How does a small helical protein grip a surface that is both oily and charged? This site on a TfoX N-terminal domain-containing protein from Actinomycetes sets aromatic and aliphatic side chains, which favor burial, beside arginines and a lysine, which need water or a polar partner. A binder has to cover the first group while accommodating the second.

Target sequence: MSGNRELAQHVLDQVEDAADGMTLRRFFGGWALCHRGRQVGMVMDTLFVKVADDERLSWEAAGRRPFAYQAAGRTVTVRAYYSVPDEVLDDREALADLIRHAISTSSQNART

Starting binder, 72 residues: QTEEEAEAEFIRAFLAGDERELRRLLGGDPPRRLIQEYREALSEMSEEERRNYAEDALELFAEAIAAYVRRQ

The predicted pose of the binder on its target:
């Protein structure tokens, strides 16, 4: 079940006042969430956000999962992106904080 | 062939909209419909936007490309 326009629009609506320059674009069966043209998350079956290499273990310890899909009969795991829990998706302030963190992570990676 | 070389091939094929080459590198995925969707998206983008989009797509497909390299 990839590609959820309603969820993607919900997320954009929740964060558009929290960060300037948030947009959506189609992205391989789903929707990329972008800040000023740089992808910070994506909406597939749920929202996934970009995670720094050194944060992956703590996100997994918190019960968040990396994005995964089926290709050529096998599971591909994408450890650049981790799921956002449902309770955060409905909490405007928590979601805004998480998206601001993902924006900061994306900007920091671009500088290095 | 190295993973880095295959990733460079991916970026070239992605920016060119080369469906055959993309599917070769990714083991037959994604479906043709999704390839057509990204081509339409690219046609509306500046050169800088297209480069960023290709790099974002590479993050999604990097492990599939690594699997391709292992099969070679």
């Amino acid at each position: 079940m990839s590609g959820n326009r309603e969820l993607a629009q919900h997320v954009l609506d929740q964060v558009e006042d929290a960060a300037d320059g948030m947009t959506l674009r189609r992205f391989f069966g789903g929707w990329a969430l972008c800040h000023r043209g740089r992808q910070v998350g994506m909406v597939m079956d749920t929202l996934f956000v970009k995670v720094a290499d050194d944060e992956r273990l703590s996100w997994e310890a918190a019960g968040r999962r990396p994005f995964a899909y089926q290709a050529a009969g096998r599971t591909v795991t994408v450890r650049a992106y981790y799921s956002v829990p449902d309770e955060v998706l409905d909490d405007r302030e928590a979601l805004a904080d998480l998206i601001r963190h993902a924006i900061s992570t994306s900007s920091q990676n671009a500088r290095t | 062939q190295t993973e880095e070389e295959a990733e460079a091939e991916f970026i070239r094929a992605f920016l060119a909209g080369d469906e055959r080459e993309l599917r070769r590198l990714l083991g037959g995925d994604p479906p043709r419909r999704l390839i057509q969707e990204y081509r339409e998206a690219l046609s509306e983008m500046s050169e800088e936007e297209r480069r960023n989009y290709a790099e974002d797509a590479l993050e999604l497909f990097a492990e599939a490309i690594a699997a391709y390299v292992r099969r070679q």

Nothing here is measured in a laboratory: every structure and every outcome is computed.

At the start, the binder's fourth helix lies across the target's strands. Its L60 sits among target F27, F28, M42, F67 and Y69, while its D56 and E59 pair with target R25 and K50. The third helix meets target R26 and the loop residue F28. Substitutions always refer to the binder, and each candidate is compared with the baseline, the best design up to that point.

What happens when E59D shortens an acid on the fourth helix?

Prediction: The effect is neutral. Aspartate keeps the salt bridge to target K50 and trades a hydrogen bond with Y81 for contact with A80. Binder Y53 also loses its hydrogen bond to the target R26 backbone. Either acid seems to serve, and the baseline stays.

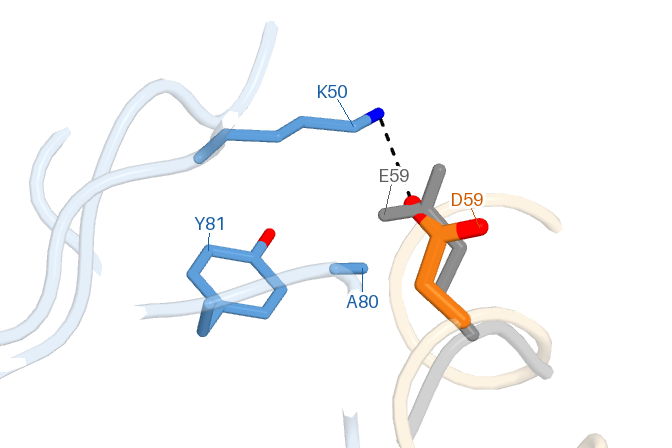
E59D beside target K50, A80 and Y81, with the old side chain gray, the new one orange and target residues blue. In every panel, a dashed line is a polar contact in that particular model; some don't hold up in repeat predictions, and the text doesn't count them.

How does M45K/Y53H/E63D fare?

Prediction: It binds worse. Histidine still lies against target R25 and F27 but lacks tyrosine's hydrogen bond to the R26 backbone. D63 exchanges contact with target V76 for a salt bridge to R79, and the loop residue K45 has no lasting partner. Target F28 gains binder R33 and E37 as neighbors but loses F14 and Y38, so poorer aromatic packing may contribute.

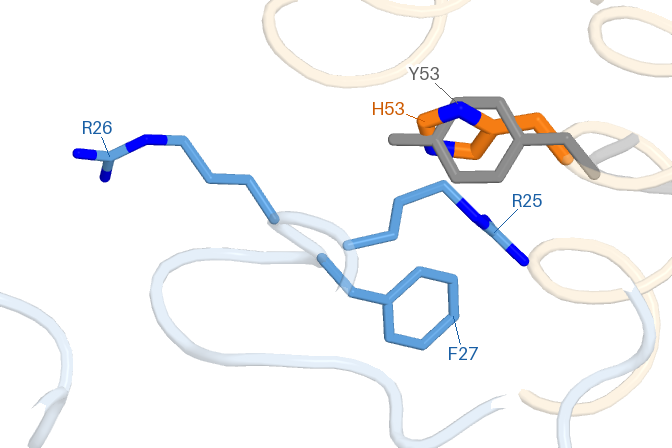
Y53H with target R25, R26 and F27.

What about Y53D/A57V, both on the fourth helix?

Prediction: The effect is strongly negative, and no reliable complex emerges. Aspartate might seem a match for the nearby target arginines, but it cannot replace the broad ring that covered R25 and F27. Valine may also crowd target F28, which A57 touched.

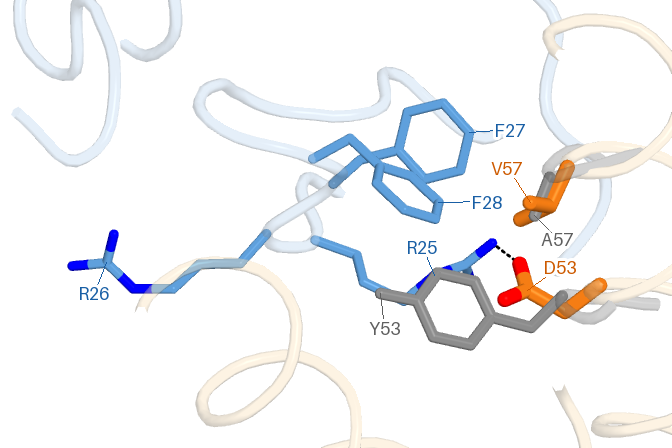
Y53D/A57V with target R25, R26, F27 and F28.

Does N52D/A67I matter at the margins of the site?

Prediction: Affinity is about the same. Position 52 only grazes target G37, whether amide or acid. Isoleucine settles against target R74, which alanine hardly reached, but this peripheral contact brings no evident gain. Neither is kept.

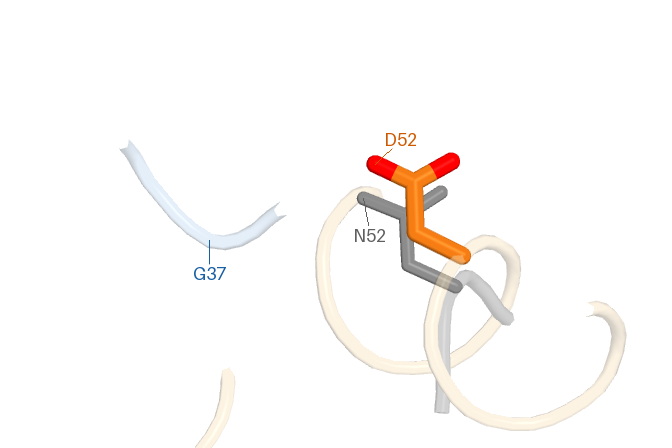
N52D beside target G37.

Where does E59Q/F61Y/A67T take us?

Prediction: Affinity is lower. Uncharged glutamine gives up the salt bridge to target K50 and the hydrogen bond to Y81. Y61 keeps phenylalanine's contacts with target F28 and Y69, and T67 meets R74. The binder shifts, pulling its A57 and L60 off target F28. Lost charge pairing and looser packing are both plausible causes.

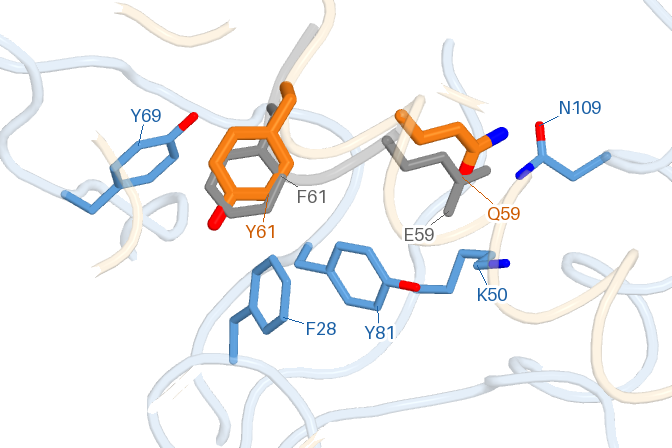
E59Q/F61Y with target F28, K50, Y69, Y81 and N109.

Suppose Y53E/F61M replaces two aromatic rings. What then?

Prediction: Binding is much worse, with no dependable binding mode. Y53 had covered target R25 and F27, and F61 had met F28 and Y69. An acid at 53 has now appeared twice with this outcome, suggesting that charge cannot stand in for the ring, though neither candidate tests it alone.

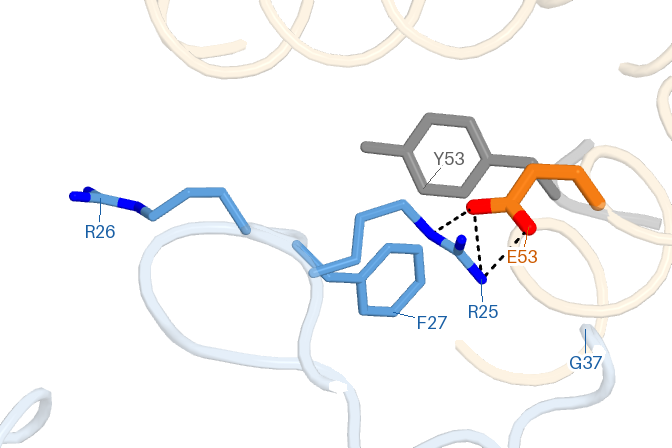
Y53E with target R25, R26, F27 and G37.

What does E63P do within the fourth helix?

Prediction: This substitution is beneficial. Glutamate touched target V76, whereas proline touches both V76 and V78. Proline often disturbs helices, but here its compact, nonpolar ring appears to suit the two valines, even though binder Y53 loses its hydrogen bond to the target backbone. E63P enters the baseline.

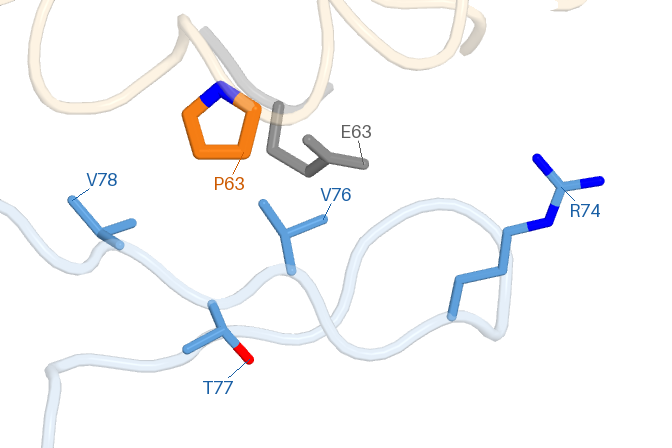
E63P with target R74, V76, T77 and V78.

With P63 in place, what follows from N52Y/L60M/F61V?

Prediction: The candidate binds better. Y52 trades a hydrogen bond to the target G37 backbone for packing against R38. Flexible M60 keeps target F27, F28, M42 and F67, retains the backbone hydrogen bond with Y69, and extends to V78 and Y81. The smaller V61 leaves F28 and only brushes Y69.

The binder also repositions. Its F14, Y38 and Y53 leave target F28, its P31 reaches Y69, and its R33 lies against F28 while bonding to G29, backbone to backbone. The gain belongs to the three substitutions together, and all are carried forward.

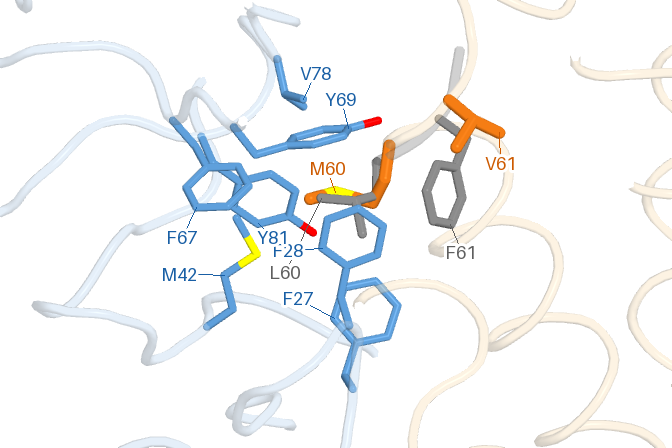
L60M/F61V with target F27, F28, M42, F67, Y69, V78 and Y81.

What if P63L puts a different nonpolar residue beside target V76?

Prediction: It is strongly deleterious, leaving no trustworthy complex. Hydrophobicity alone is apparently not enough. Leucine's branched side chain may fit poorly where proline met V76, or proline may shape the helix in a way this arrangement needs.

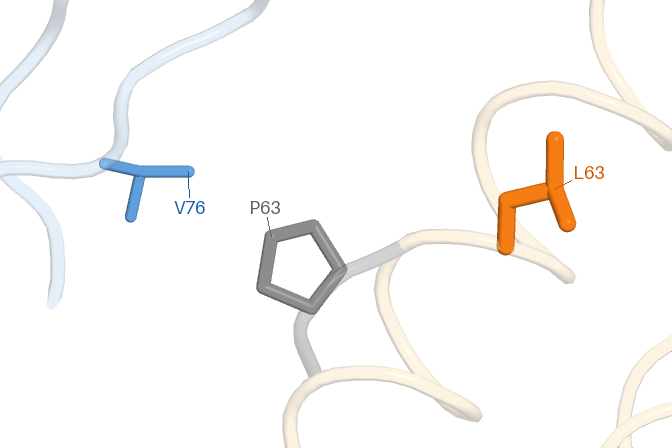
P63L beside target V76, with the variant laid onto the earlier design's pose.

How does the interface respond to E37F/E40D/M60P?

Prediction: Affinity is far lower, and the binder finds no convincing placement. On the third helix, E37 had rested against target R26, while E40 had no stable partner. The likeliest cause is M60P, since proline cannot match methionine's reach into the target's hydrophobic patch and may distort the helix there.

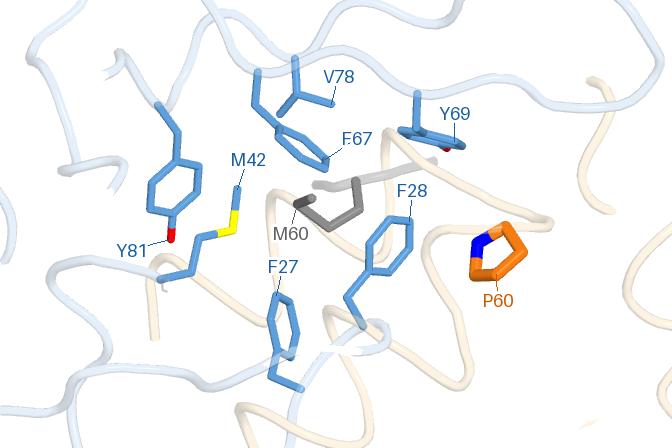
M60P with target F27, F28, M42, F67, Y69, V78 and Y81, the variant laid onto the earlier design's pose.

What should we expect from E44K/V61L?

Prediction: The effect is strongly negative. Position 44 makes no steady target contact with either charge. Leucine reaches target F28, but binder R33 loses Y69 and its backbone bond to G29, and binder Y53 loses its bond to R26. Extra bulk at 61 may disturb these neighbors, although the contacts hardly account for so large a drop.

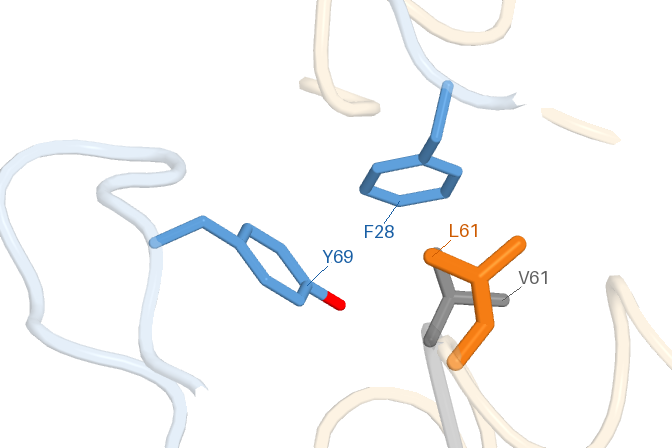
V61L with target F28 and Y69.

How does R33F/A57V play out?

Prediction: The pair binds worse. On the third helix, F33 lies against target F28 and G29 but lacks arginine's contact with Y69 and its backbone hydrogen bond. V57 presses more closely on target F27, while binder P31 loses Y69 and M60 loses V78. The added nonpolar bulk seems to cost existing contacts.

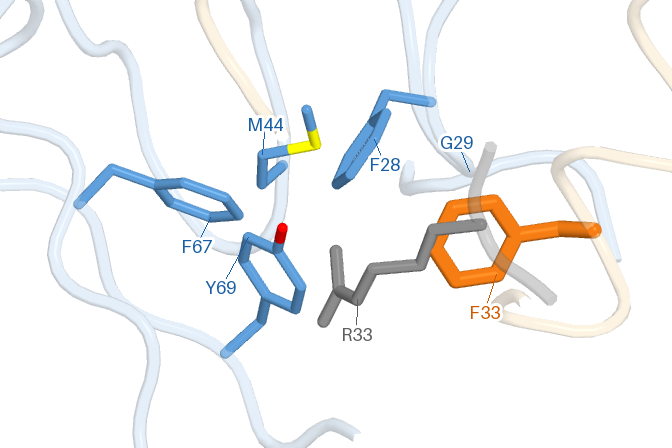
R33F with target F28, G29, M44, F67 and Y69.

Does L34I, a swap between isomers, make a difference?

Prediction: It is deleterious. Leucine rests on target F28, whereas isoleucine only skims F28 and G29. Binder R33 loses F28 and its bond to G29, and P31 loses Y69, despite a new salt bridge from binder D56 to target K50. Branching closer to the backbone probably fits this loop less well.

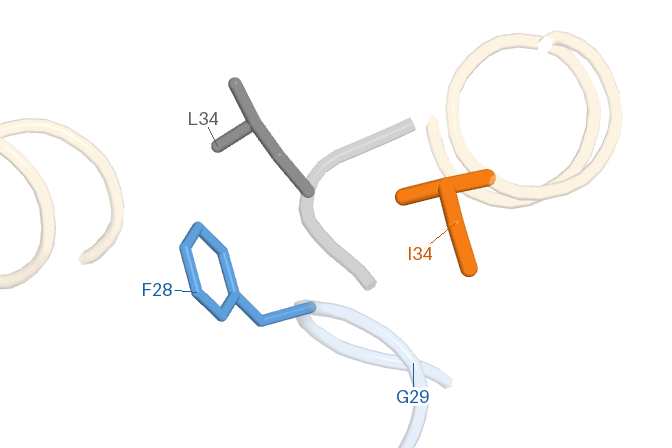
L34I with target F28 and G29, the old binder laid onto the new pose.

What becomes of the complex with L34K/M60Q?

Prediction: It binds far worse, and no credible arrangement is found. Both original side chains touched target F28, and M60 also filled the surrounding hydrophobic patch. Burying a charge and an amide there would probably sacrifice hydration with little in return.

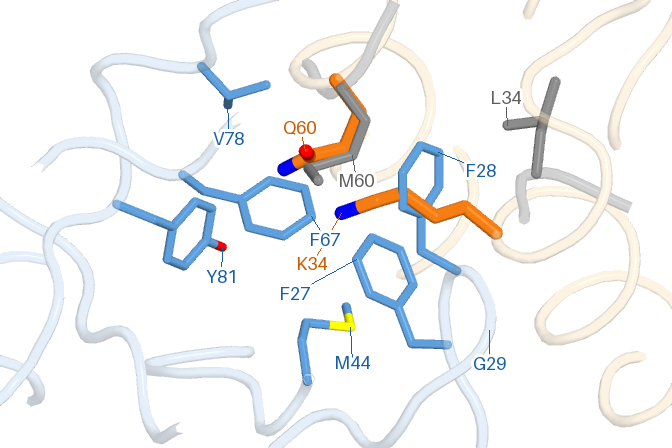
L34K/M60Q with target F27, F28, G29, M44, F67, V78 and Y81, the variant laid onto the earlier design's pose.

And what of R33D/M60I/V61M?

Prediction: Affinity is lower. Aspartate holds none of arginine's contacts with target F28, G29 and Y69. I60 covers most of methionine's patch, exchanging V78 for packing on Y69, and M61 reaches F28. The binder shifts and its P31 leaves target Y69. With the center largely intact, the loss at 33 is a reasonable suspect.

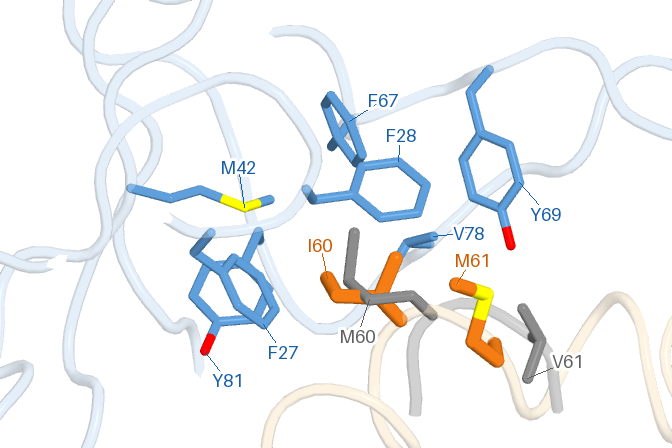
M60I/V61M with target F27, F28, M42, F67, Y69, V78 and Y81.

What happens when R33F/E59L removes two charges?

Prediction: The effect is negative. F33 again touches the target loop without the G29 hydrogen bond, and binder M60 again loses V78. L59 meets target A80 but cannot pair with K50, which binder D56 takes up instead. The repeated pattern points toward R33F, though losing the acid may also count.

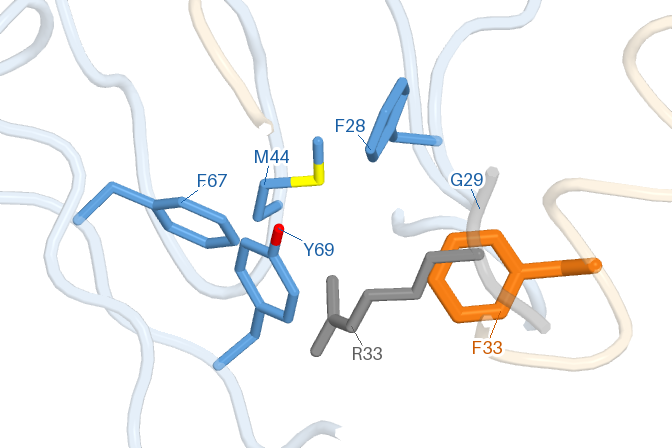
R33F with target F28, G29, M44, F67 and Y69.

What does R33K/A41V do on the third helix?

Prediction: It is neutral. Lysine preserves the contact with target F28 and the backbone bond to G29, though not the contact with Y69. V41 packs against target R26, which also gains a salt bridge from binder E40. A long, basic side chain at 33 seems compatible with the loop. The baseline is unchanged.

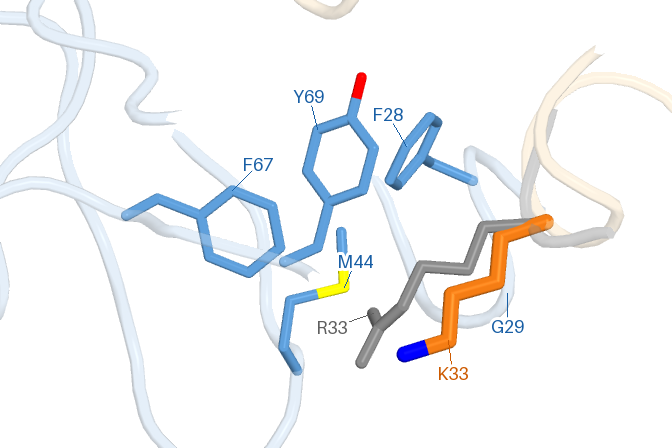
R33K with target F28, G29, M44, F67 and Y69.

How does Y52T/D56Y/V61F compare with the baseline?

Prediction: It binds worse. T52 gives up target R38, which Y56 picks up along with a hydrogen bond to the Q39 backbone. F61 regains target F28 and Y69, but the binder shifts and its R33 loses F28, G29 and Y69. As with leucine, a larger residue at 61 may compete with R33 for this surface.

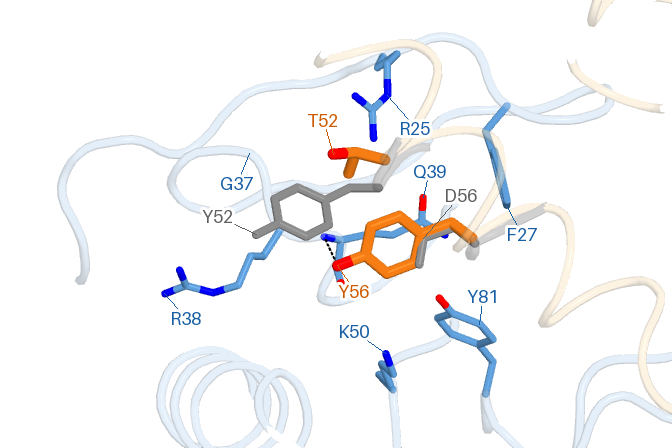
Y52T/D56Y with target R25, F27, G37, R38, Q39, K50 and Y81.

What comes of enlarging two alanines with A41V/A64L?

Prediction: Affinity is higher. V41, like the alanine before it, only grazes target R26. L64 reaches target V76, where alanine had no steady contact, adding nonpolar packing beside binder P63. That makes A64L the likelier contributor, although it is not tested alone. Both join the baseline.

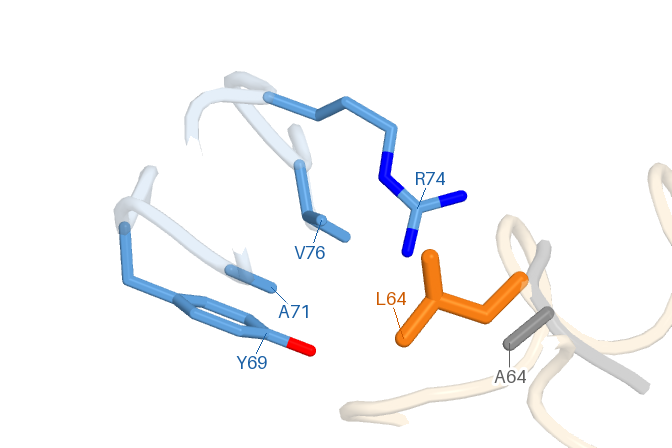
A64L with target Y69, A71, R74 and V76.

The best design overall is therefore A41V/N52Y/L60M/F61V/E63P/A64L. It is predicted to bind far better than the starting binder, with a confidently modelled interface.

Final sequence: QTEEEAEAEFIRAFLAGDERELRRLLGGDPPRRLIQEYREVLSEMSEEERRYYAEDALEMVAPLIAAYVRRQ

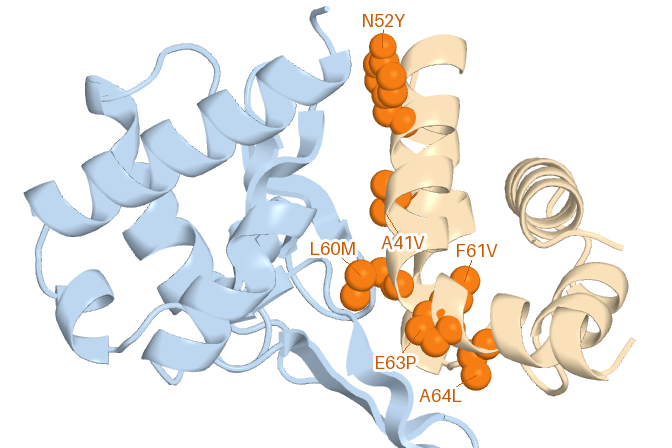
The final complex, with the target pale blue, the binder pale orange and side chains that differ from the start as orange spheres.

So what does this target want from a binder? The predictions favor a flexible hydrophobic side chain at 60, with methionine spanning target F27, F28, M42, F67, V78 and Y81. Beside it, they favor proline at 63 and leucine at 64 against target V76. At the target's F28 and G29 loop, they favor leucine at 34 and a long basic residue at 33, with a small valine at 61 apparently leaving room.

Around that center, the favored design places tyrosines at 52 and 53, against target R38 and against R25 and F27 respectively. Its acids at 37, 56 and 59 pair with target R26, R25 and K50.

The predictions argue most directly against isoleucine at 34 and leucine at 63. With less certainty, because other substitutions came along, they discourage acids at 53, proline or glutamine at 60, lysine at 34, phenylalanine or aspartate at 33, removing the charge at 59, and enlarging V61.